# Mutational analysis of a nanobody against a Duganella HigA protein

A surface that sets a carboxylate among aliphatic and aromatic side chains poses a chemical problem: a binder must cover the nonpolar groups without depriving the charge of polar partners. The site examined here was of this kind, a largely helical patch on a HigA family addiction module antidote protein from Duganella.

Target sequence: MSASLQEIHPGEILREEFMKPLGLSEAELVSALDVPGGELIALIAEAGPVTQNLARALAAHFKVSVQFWLNLQAAYDAGMKENGGRQ

Starting nanobody (VHH) sequence: EVQLVESGGRLVRTGGSLRLSCAASGFTFSDYDMGWFRQAPGKEREVVAAILKTGSQAWHADFVKGRFTISRDNAKNTVYLQMNSLKPEDTAVYYCAAGPTFILILAGNGNFYWGQGTQVTVSS

A model of the two together, with the target as the first chain:
Amino acid sequence: MSASLQEIHPGEILREEFMKPLGLSEAELVSALDVPGGELIALIAEAGPVTQNLARALAAHFKVSVQFWLNLQAAYDAGMKENGGRQ
Amino acid sequence: EVQLVESGGRLVRTGGSLRLSCAASGFTFSDYDMGWFRQAPGKEREVVAAILKTGSQAWHADFVKGRFTISRDNAKNTVYLQMNSLKPEDTAVYYCAAGPTFILILAGNGNFYWGQGTQVTVSS
Repeated sequence: MSASLQEIHPGEILREEFMKPLGLSEAELVSALDVPGGELIALIAEAGPVTQNLARALAAHFKVSVQFWLNLQAAYDAGMKENGGRQ
Repeated sequence: EVQLVESGGRLVRTGGSLRLSCAASGFTFSDYDMGWFRQAPGKEREVVAAILKTGSQAWHADFVKGRFTISRDNAKNTVYLQMNSLKPEDTAVYYCAAGPTFILILAGNGNFYWGQGTQVTVSS
């Protein structure tokens, strides 16, 4: 286990950096975003990636860009390759 | 014992460039999101830029977009603000801040650790 090199899943960023400080529940965010809720729920649970649709919806809802979200996913994917691990 | 120490502020001409640095000590730097704020005389302090604790993504206010770039070096416990194409309205004291969450830094609302500030003056 290489905790010092572990990349943070974009779902953790969404929960800890956005939802929790704003008091937003999963249900409230599913209601607010214009995407199928299954993709969002999977992202929040760290069971799925930031998709293109999620990145657009998250950017429209929060004060950050589409590329912000896509780059979080790219950084996570790159970190997983460097650690040689796939979940 | 927590310290954030800004440096690099000085007088520059319109169109000039500066790089601000903020050296952190007394806490685990990589656990904190970082922001740059500025306050001009008689105005409220405003967020300029913010960067995730990982360094993987950053945000910049619209009034500095394309001109300023925040970055961090977690190995050196330092956050930077590269300031290009400076204008007289950029004249302010610039503060770095450390916060536990990114969205609160963007809102300018939270229990942040603050530096003492560095003066940037842009002459016409």

None of these binders was made or assayed, and all structures and outcomes were computed.

In the starting model, target Glu17 formed a salt bridge with binder Lys53 and hydrogen bonds with the backbone of binder Phe102 and Ile103, but also lay near binder Asp33. The binding loops CDR2 and CDR3 covered the surrounding hydrophobic surface. All mutations below were in the binder, and each variant was built from and compared with the current lead, the best design up to that point.

## 1. Positions 33, 57, 102 and 106

Together, p.Asp33Ala, p.Gln57Val, p.Phe102Trp and p.Leu106Ile rendered the binder far less sticky toward the target in the prediction. They removed a like-charge pairing with target Glu17, but also deleted the amide bonded to target Asn71 and enlarged the ring lying against target Phe18 and Phe68. No reliable pose emerged, and no single mutation could be blamed.

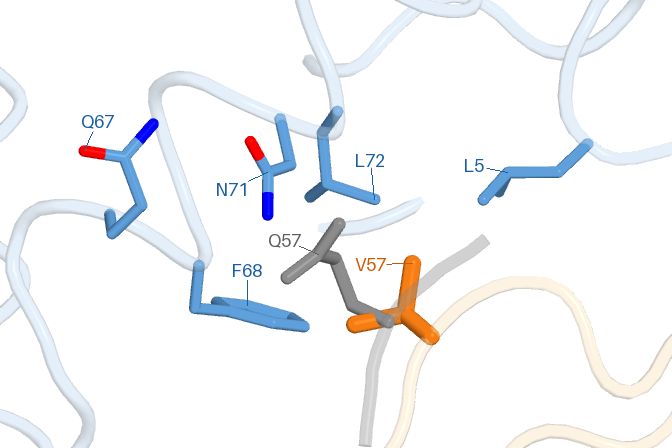
The p.Gln57Val site, with the old side chain in gray, the new in orange, and target residues including Phe68, Asn71 and Leu72 in blue. Only one of the repeated predictions is pictured each time, with dashes for its possible hydrogen bonds; the text goes by what most predictions agree on, which may be fewer bonds.

## 2. Positions 52 and 102

After p.Leu52Val and p.Phe102Tyr, the binder showed a large loss in predicted affinity relative to the current lead. Both original residues had rested against target Glu17 and Phe68. Shortening one while adding a hydroxyl to the other may have spoiled this shared packing, although the variant could not be placed with confidence.

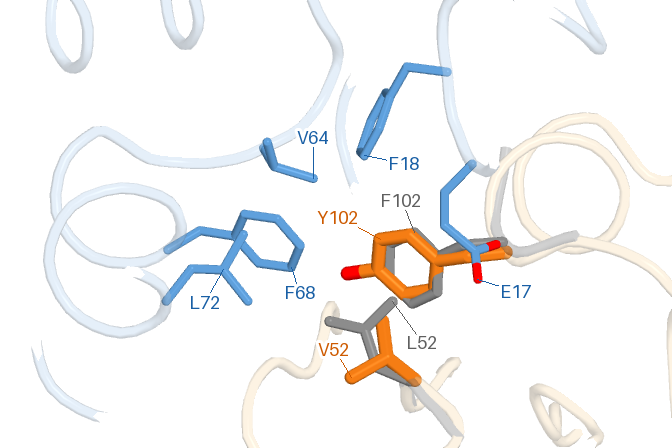
Mutations p.Leu52Val and p.Phe102Tyr, laid onto the earlier pose near target Glu17, Phe18 and Phe68.

## 3. Position 102

The p.Phe102His variant showed poorer predicted binding. In CDR3, the phenylalanine had packed against target Glu17, Phe18 and Phe68, whereas histidine yielded no dependable pose. Its smaller, more polar ring was probably a weaker partner for the target's two phenyl rings.

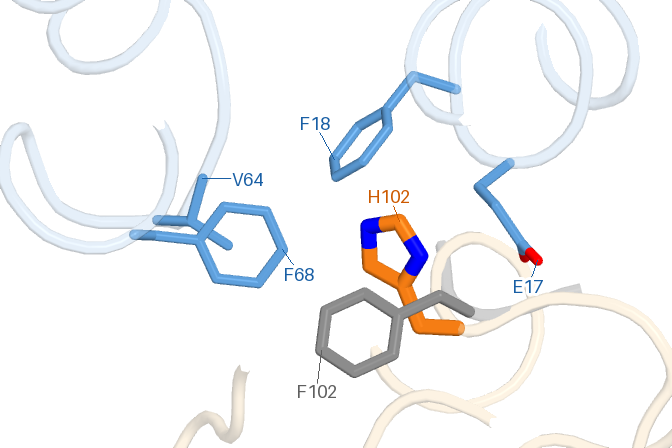
Mutation p.Phe102His, superposed on the earlier pose beside target Glu17, Phe18, Val64 and Phe68.

## 4. Positions 101 and 102

Combining p.Thr101Ser and p.Phe102Pro gave a far worse binder by computation. Binder Thr101 had touched target Pro21, and the backbone of binder Phe102 had hydrogen-bonded to target Glu17. Proline has neither an aromatic ring nor a backbone NH, which suggested a cause, but the complex was too uncertain to confirm it and the serine may have contributed.

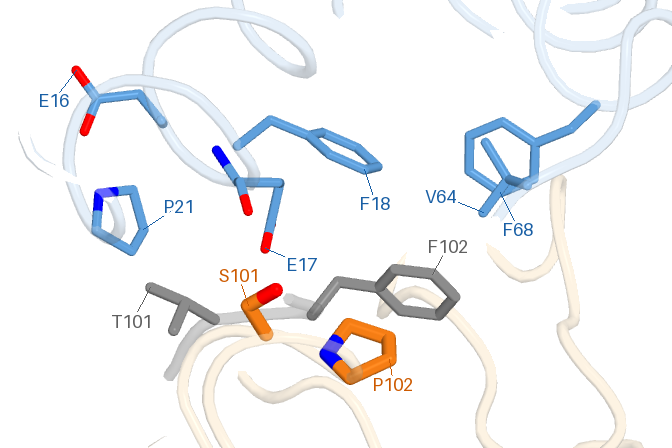
Mutations p.Thr101Ser and p.Phe102Pro, laid onto the earlier pose with target Glu17, Phe18, Pro21 and Phe68.

## 5. Positions 33 and 56

Were the binder to carry p.Asp33Ser and p.Ser56Asp, its affinity was expected to fall sharply. One carboxylate left the vicinity of target Glu17, while another appeared in CDR2, where serine had grazed target Leu72. Charge beside a leucine may have been costly to desolvate, though no trustworthy pose was available.

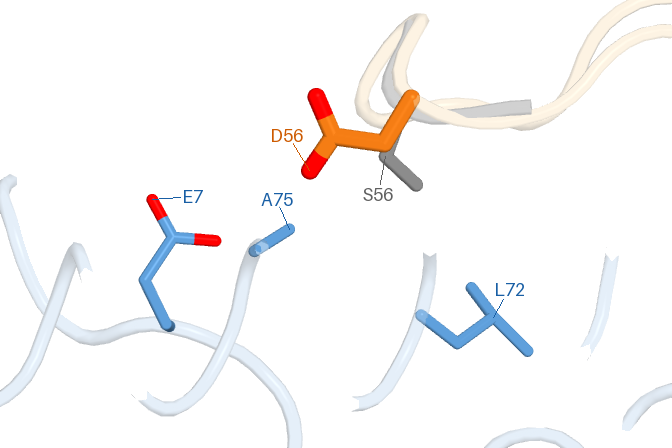
Mutation p.Ser56Asp, overlaid on the earlier pose near target Glu7, Leu72 and Ala75.

## 6. Positions 103 and 104

In the model, p.Ile103Val and p.Leu104Phe made the binder less sticky toward the target. Binder Ile103 had lain against target Glu17, Phe18, Pro21 and Leu22, and binder Leu104 against the same proline. The new arrangement was uncertain; valine may have underfilled the first site, or phenylalanine crowded the second.

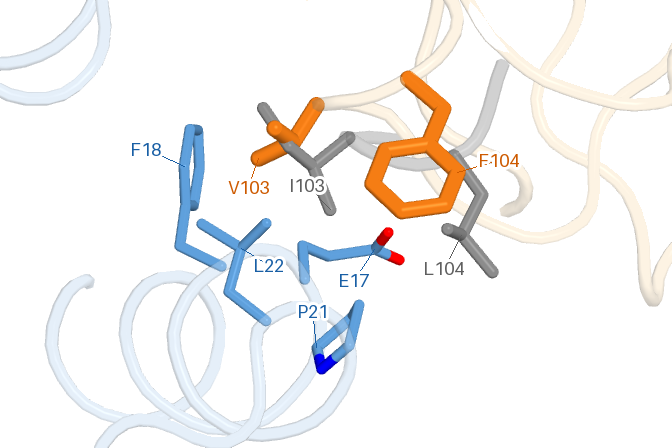
Mutations p.Ile103Val and p.Leu104Phe beside target Glu17, Phe18, Pro21 and Leu22.

## 7. Position 55

After p.Gly55Pro, the binder showed a gain in predicted affinity over the current lead. This CDR2 glycine had made no steady contact, whereas proline packed against target Ile13, Leu72 and Ala75. The ring plausibly helped by covering unused hydrophobic surface, and perhaps by stiffening the loop. This variant replaced the starting design as the current lead.

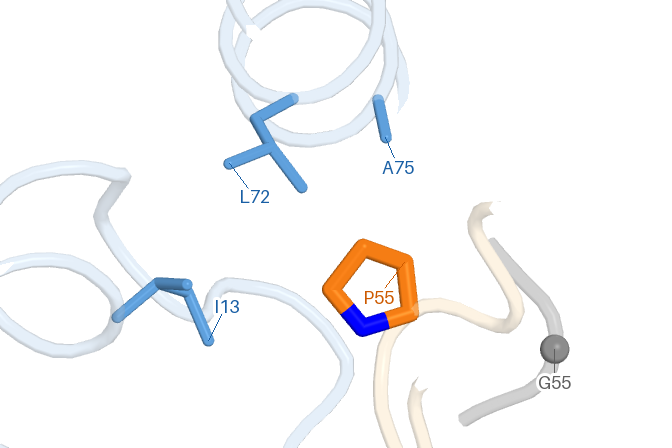
Mutation p.Gly55Pro with target Ile13, Leu72 and Ala75, the old binder laid onto the new pose.

## 8. Positions 30, 33, 103 and 106

The variant bearing p.Ser30Leu, p.Asp33Asn, p.Ile103Leu and p.Leu106Phe showed much poorer predicted binding. Binder Ser30 had lacked steady contacts and binder Leu106 had only brushed target Val64, whereas binder Ile103 had been central. Altered branching there might have disturbed the fit, but with simultaneous changes and no reliable pose, the cause remained open.

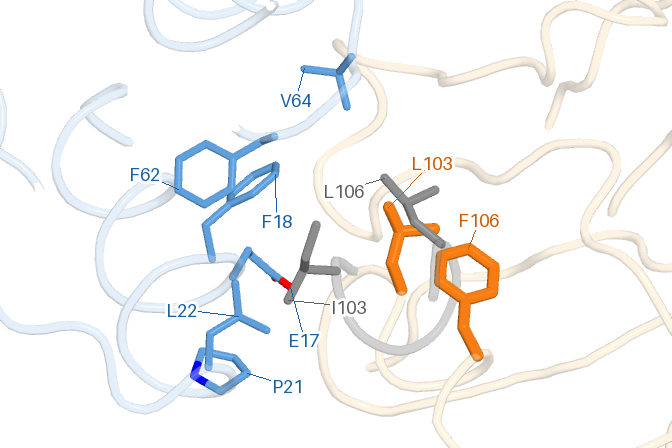
Mutations p.Ile103Leu and p.Leu106Phe, superposed on the earlier pose near target Phe18, Pro21, Leu22 and Val64.

## 9. Positions 33 and 57

Pairing p.Asp33Ser with p.Gln57Val produced a worse binder in the prediction. Serine removed the like charge near target Glu17 but formed no steady contact. Valine kept the packing against target Phe68, Asn71 and Leu72 without glutamine's hydrogen bond. Hydrogen bonds from binder Trp59 and Ile103 to the target backbone also disappeared, as did the packing of binder Phe102 against target Glu17. These losses may have outweighed the electrostatic relief.

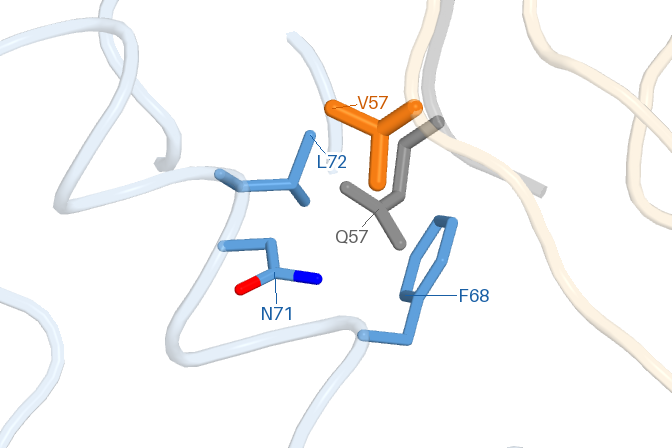
Mutation p.Gln57Val facing target Phe68, Asn71 and Leu72.

## 10. Positions 54, 57, 59 and 103

With p.Thr54Val, p.Gln57Tyr, p.Trp59Gln and p.Ile103Trp in place, affinity was expected to fall steeply. The original residues had spanned the site, with contacts that included target Ile8, Asn71, Val64 and Phe18, respectively. Tryptophan may have been too bulky for the isoleucine's place, but the model settled on no convincing complex and the effects could not be separated.

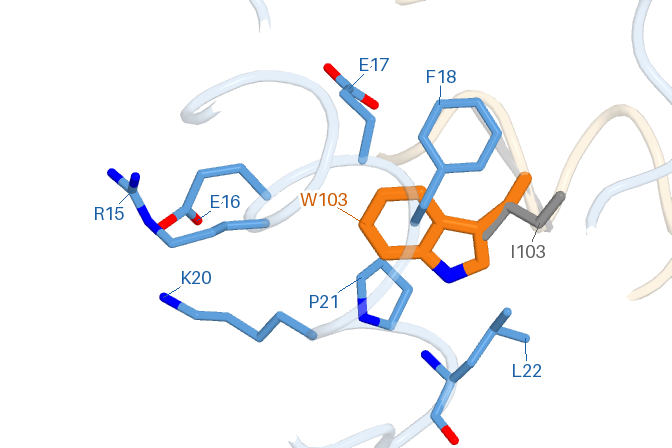
Mutation p.Ile103Trp, laid onto the earlier pose among target Glu17, Phe18, Pro21 and Leu22.

## 11. Positions 33 and 57

Mutations p.Asp33Tyr and p.Gln57Val were predicted to render the binder far less sticky. No credible pose remained. Since this design differed from variant 9 only in having tyrosine rather than serine, the larger loss suggested that a bulky ring fitted poorly near target Glu17.

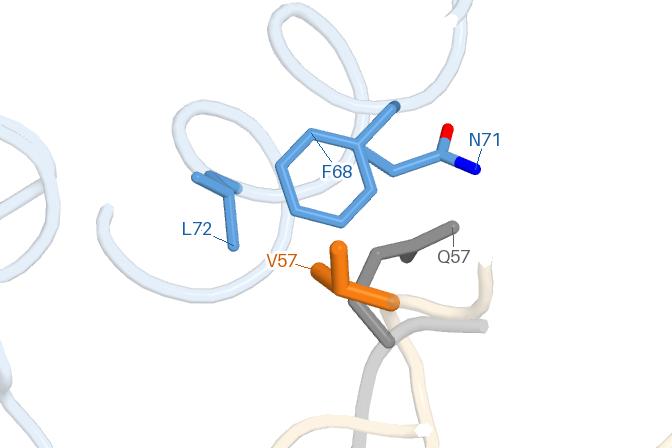
Mutation p.Gln57Val, overlaid on the earlier pose with target Phe68, Asn71 and Leu72.

## 12. Position 102

After p.Phe102Tyr alone, the binder showed a large loss in computed affinity. Tyrosine retained the backbone bond to target Glu17 and the packing against target Glu17, Phe18 and Phe68. Elsewhere, however, binder Pro55 parted from target Ala75, and binder Gln57 and Trp59 lost their hydrogen bonds. Accommodating the hydroxyl in a nonpolar site may have shifted CDR2 on the target.

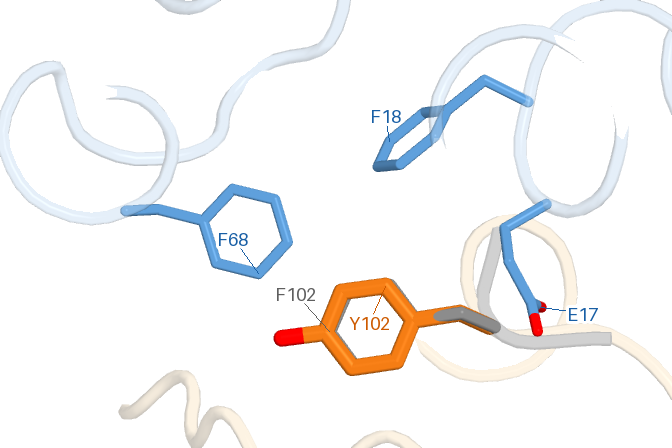
Mutation p.Phe102Tyr against target Glu17, Phe18 and Phe68.

## 13. Positions 30 and 59

The variant with p.Ser30Tyr and p.Trp59Val showed poorer modelled binding. Binder position 30 made no steady contact before or after. Valine packed against target Val64 and Phe68 but could not reproduce tryptophan's hydrogen bond to the backbone of target Lys63. Losing the indole was thus the likelier cause, though it was not isolated.

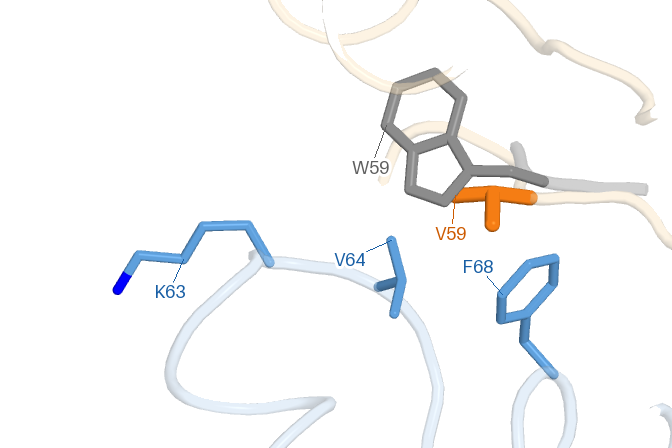
Mutation p.Trp59Val near target Lys63, Val64 and Phe68.

## 14. Positions 33 and 59

For p.Asp33Asn with p.Trp59Phe, the prediction was a worse binder. Asparagine turned the like-charge pairing with target Glu17 into a hydrogen bond, while phenylalanine stayed on target Val64 but lost the bond to target Lys63. Binder Pro55 traded target Ala75 for Ile8, binder Gln57 lost its bond to target Asn71, and binder Leu104 left target Pro21. The scattered losses apparently exceeded any benefit from the new bond.

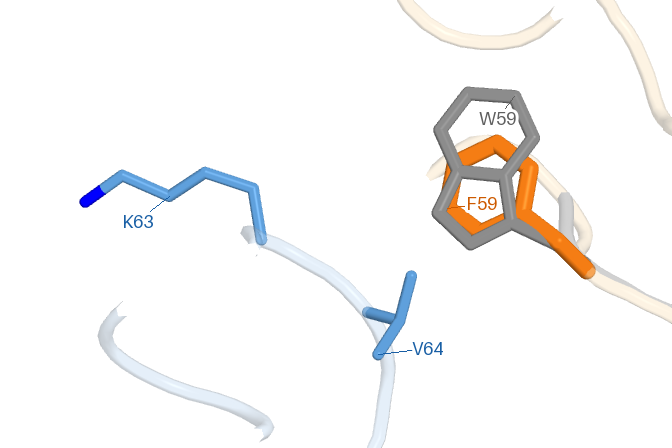
Mutation p.Trp59Phe beside target Lys63 and Val64.

## 15. Position 100

Were the binder to carry p.Pro100Arg, its affinity was predicted to fall. Both side chains at this CDR3 position only skimmed target Glu17, and arginine formed no salt bridge. The contacts did not explain the result.

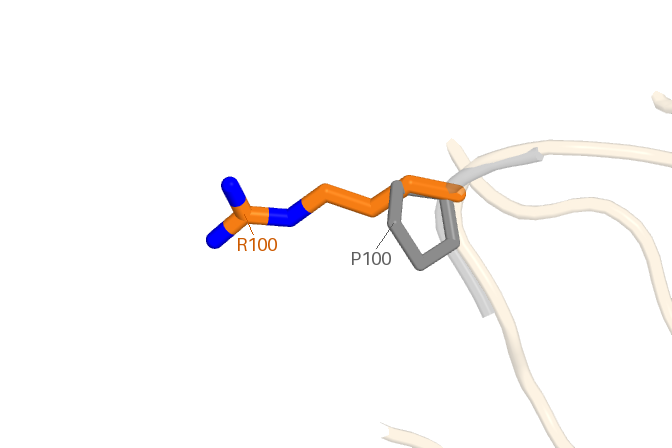
Mutation p.Pro100Arg, with no target residue close enough to be drawn.

## 16. Positions 33, 57, 101 and 107

Together, p.Asp33Asn, p.Gln57Val, p.Thr101Ala and p.Ala107Gly rendered the modelled binder stickier toward the target. Asparagine again hydrogen-bonded to target Glu17, valine lay against target Phe68, Asn71 and Leu72, alanine maintained contact with target Pro21, and glycine had no steady partner. The hydrogen bonds to target Asn71 and Lys63 were lost, so neither appeared indispensable.

Replacing repulsion with a hydrogen bond was a plausible contribution. However, both p.Asp33Asn and p.Gln57Val had also appeared in poorer variants, so the credit belonged to the combination. All four mutations joined binder Pro55 in the current lead.

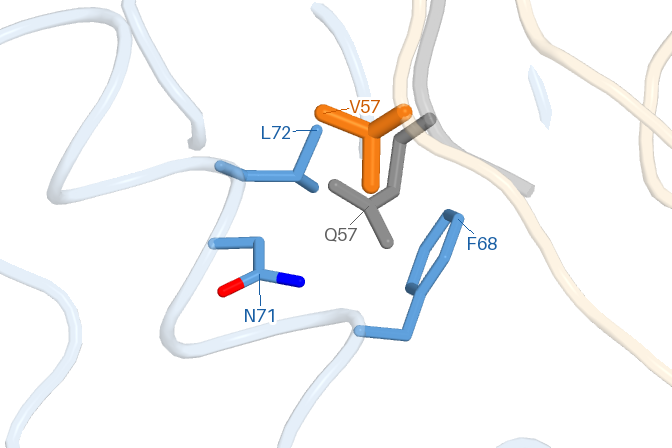
Mutation p.Gln57Val alongside target Phe68, Asn71 and Leu72.

## 17. Positions 52, 58, 100 and 104

After p.Leu52Asp, p.Ala58Val, p.Pro100Leu and p.Leu104Asp, the binder showed a large predicted loss in affinity. Binder Leu52 had covered target Ile13, Glu17 and Phe68, and binder Leu104 had met target Pro21; the other two positions were marginal. Although the pose was unresolved, the new carboxylates probably suited these surfaces badly, especially beside the glutamate.

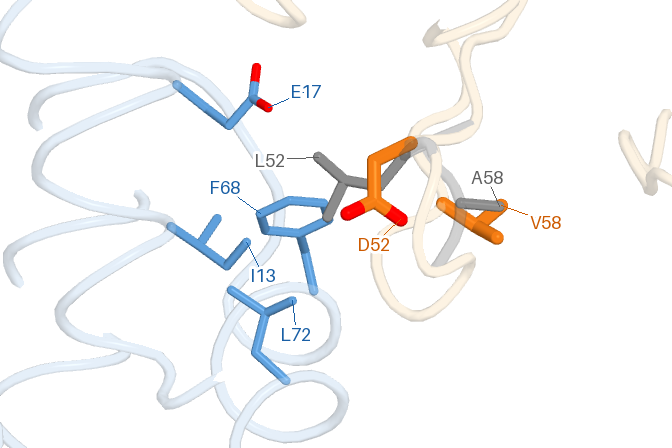
Mutations p.Leu52Asp and p.Ala58Val, laid onto the earlier pose near target Ile13, Glu17, Phe68 and Leu72.

## 18. Positions 54 and 100

The variant with p.Thr54Ser and p.Pro100Arg showed better predicted binding. Threonine had packed against target Ile8; serine only grazed target Ile8 and Ile13, while binder Pro55 took up the packing against the former. Arginine again scarcely reached target Glu17. The smaller serine may have let the proline settle closer, but it was never tried alone, and arginine's earlier loss had occurred in a different lead. Both mutations were carried forward.

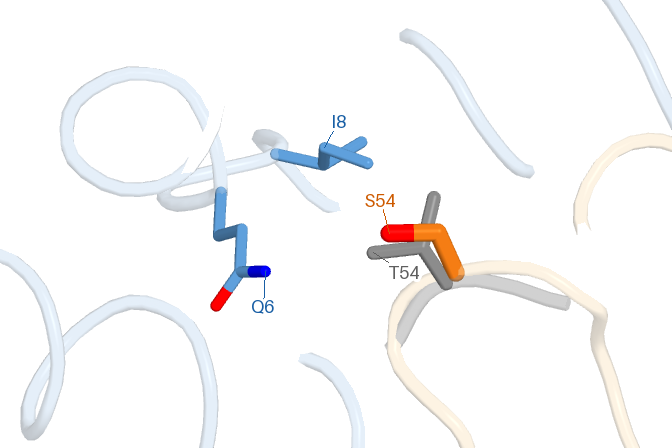
Mutation p.Thr54Ser near target Gln6 and Ile8.

## 19. Positions 57 and 102

Combining p.Val57Met and p.Phe102Ala gave a far worse binder by computation. Both original residues had contacted target Phe68, and the variant could not be positioned reliably. Removal of the phenyl ring was the likelier cause, given the other results at that position, although methionine's effect was not separated.

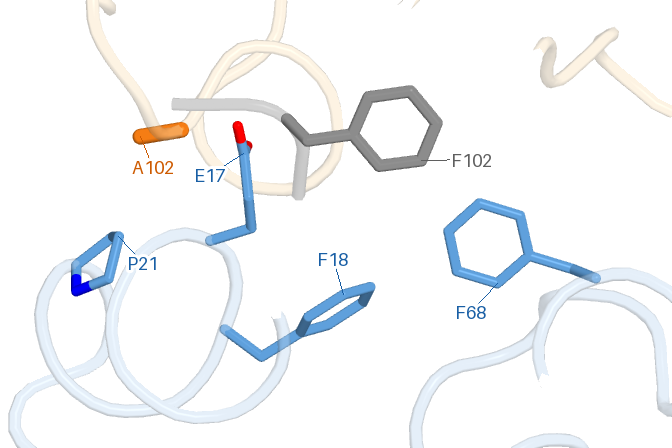
Mutation p.Phe102Ala with target Glu17, Phe18, Pro21 and Phe68.

## The resulting design and the target's preferences

Variant 18 was the best overall, with a confidently modelled interface and far better predicted binding than the starting design. It carried p.Asp33Asn, p.Thr54Ser, p.Gly55Pro, p.Gln57Val, p.Pro100Arg, p.Thr101Ala and p.Ala107Gly.

Final sequence: EVQLVESGGRLVRTGGSLRLSCAASGFTFSDYNMGWFRQAPGKEREVVAAILKSPSVAWHADFVKGRFTISRDNAKNTVYLQMNSLKPEDTAVYYCAAGRAFILILGGNGNFYWGQGTQVTVSS

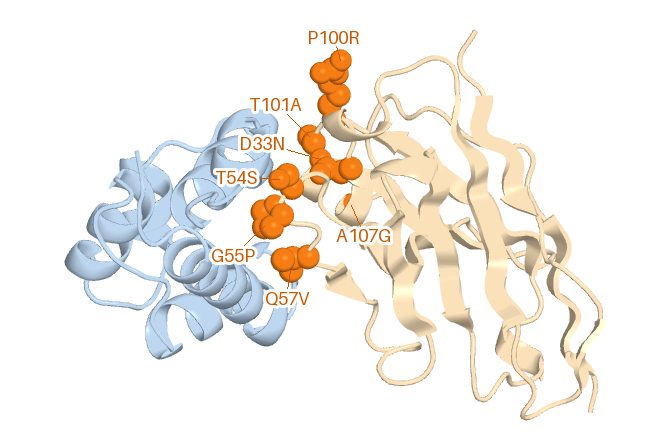
The final complex, with the target in pale blue, the binder in pale orange and side chains that differ from the start as orange spheres.

The predictions favored polar partners for target Glu17, surrounded by closely fitted nonpolar groups. On the binder, those partners were the positive Lys53, the neutral amide of Asn33 and the backbone of Phe102 and Ile103. Binder position 102 favored an unmodified phenyl ring against target Phe18 and Phe68, since every variant that replaced it fared worse. Binder Leu52, Trp59, Ile103 and Leu104 also seemed worth retaining as hydrophobic contacts, though they were changed only in combinations.

Proline at binder position 55, finally covering target Ile8, Ile13, Leu72 and Ala75, gave the only predicted gain traceable to one mutation. Compact side chains at binder positions 54, 57 and 101 were favored as parts of combinations. The predictions argued against polar rings at binder position 102 and, less directly, against a bulky ring at binder position 33 or new carboxylates facing the target's glutamate and hydrophobic surface.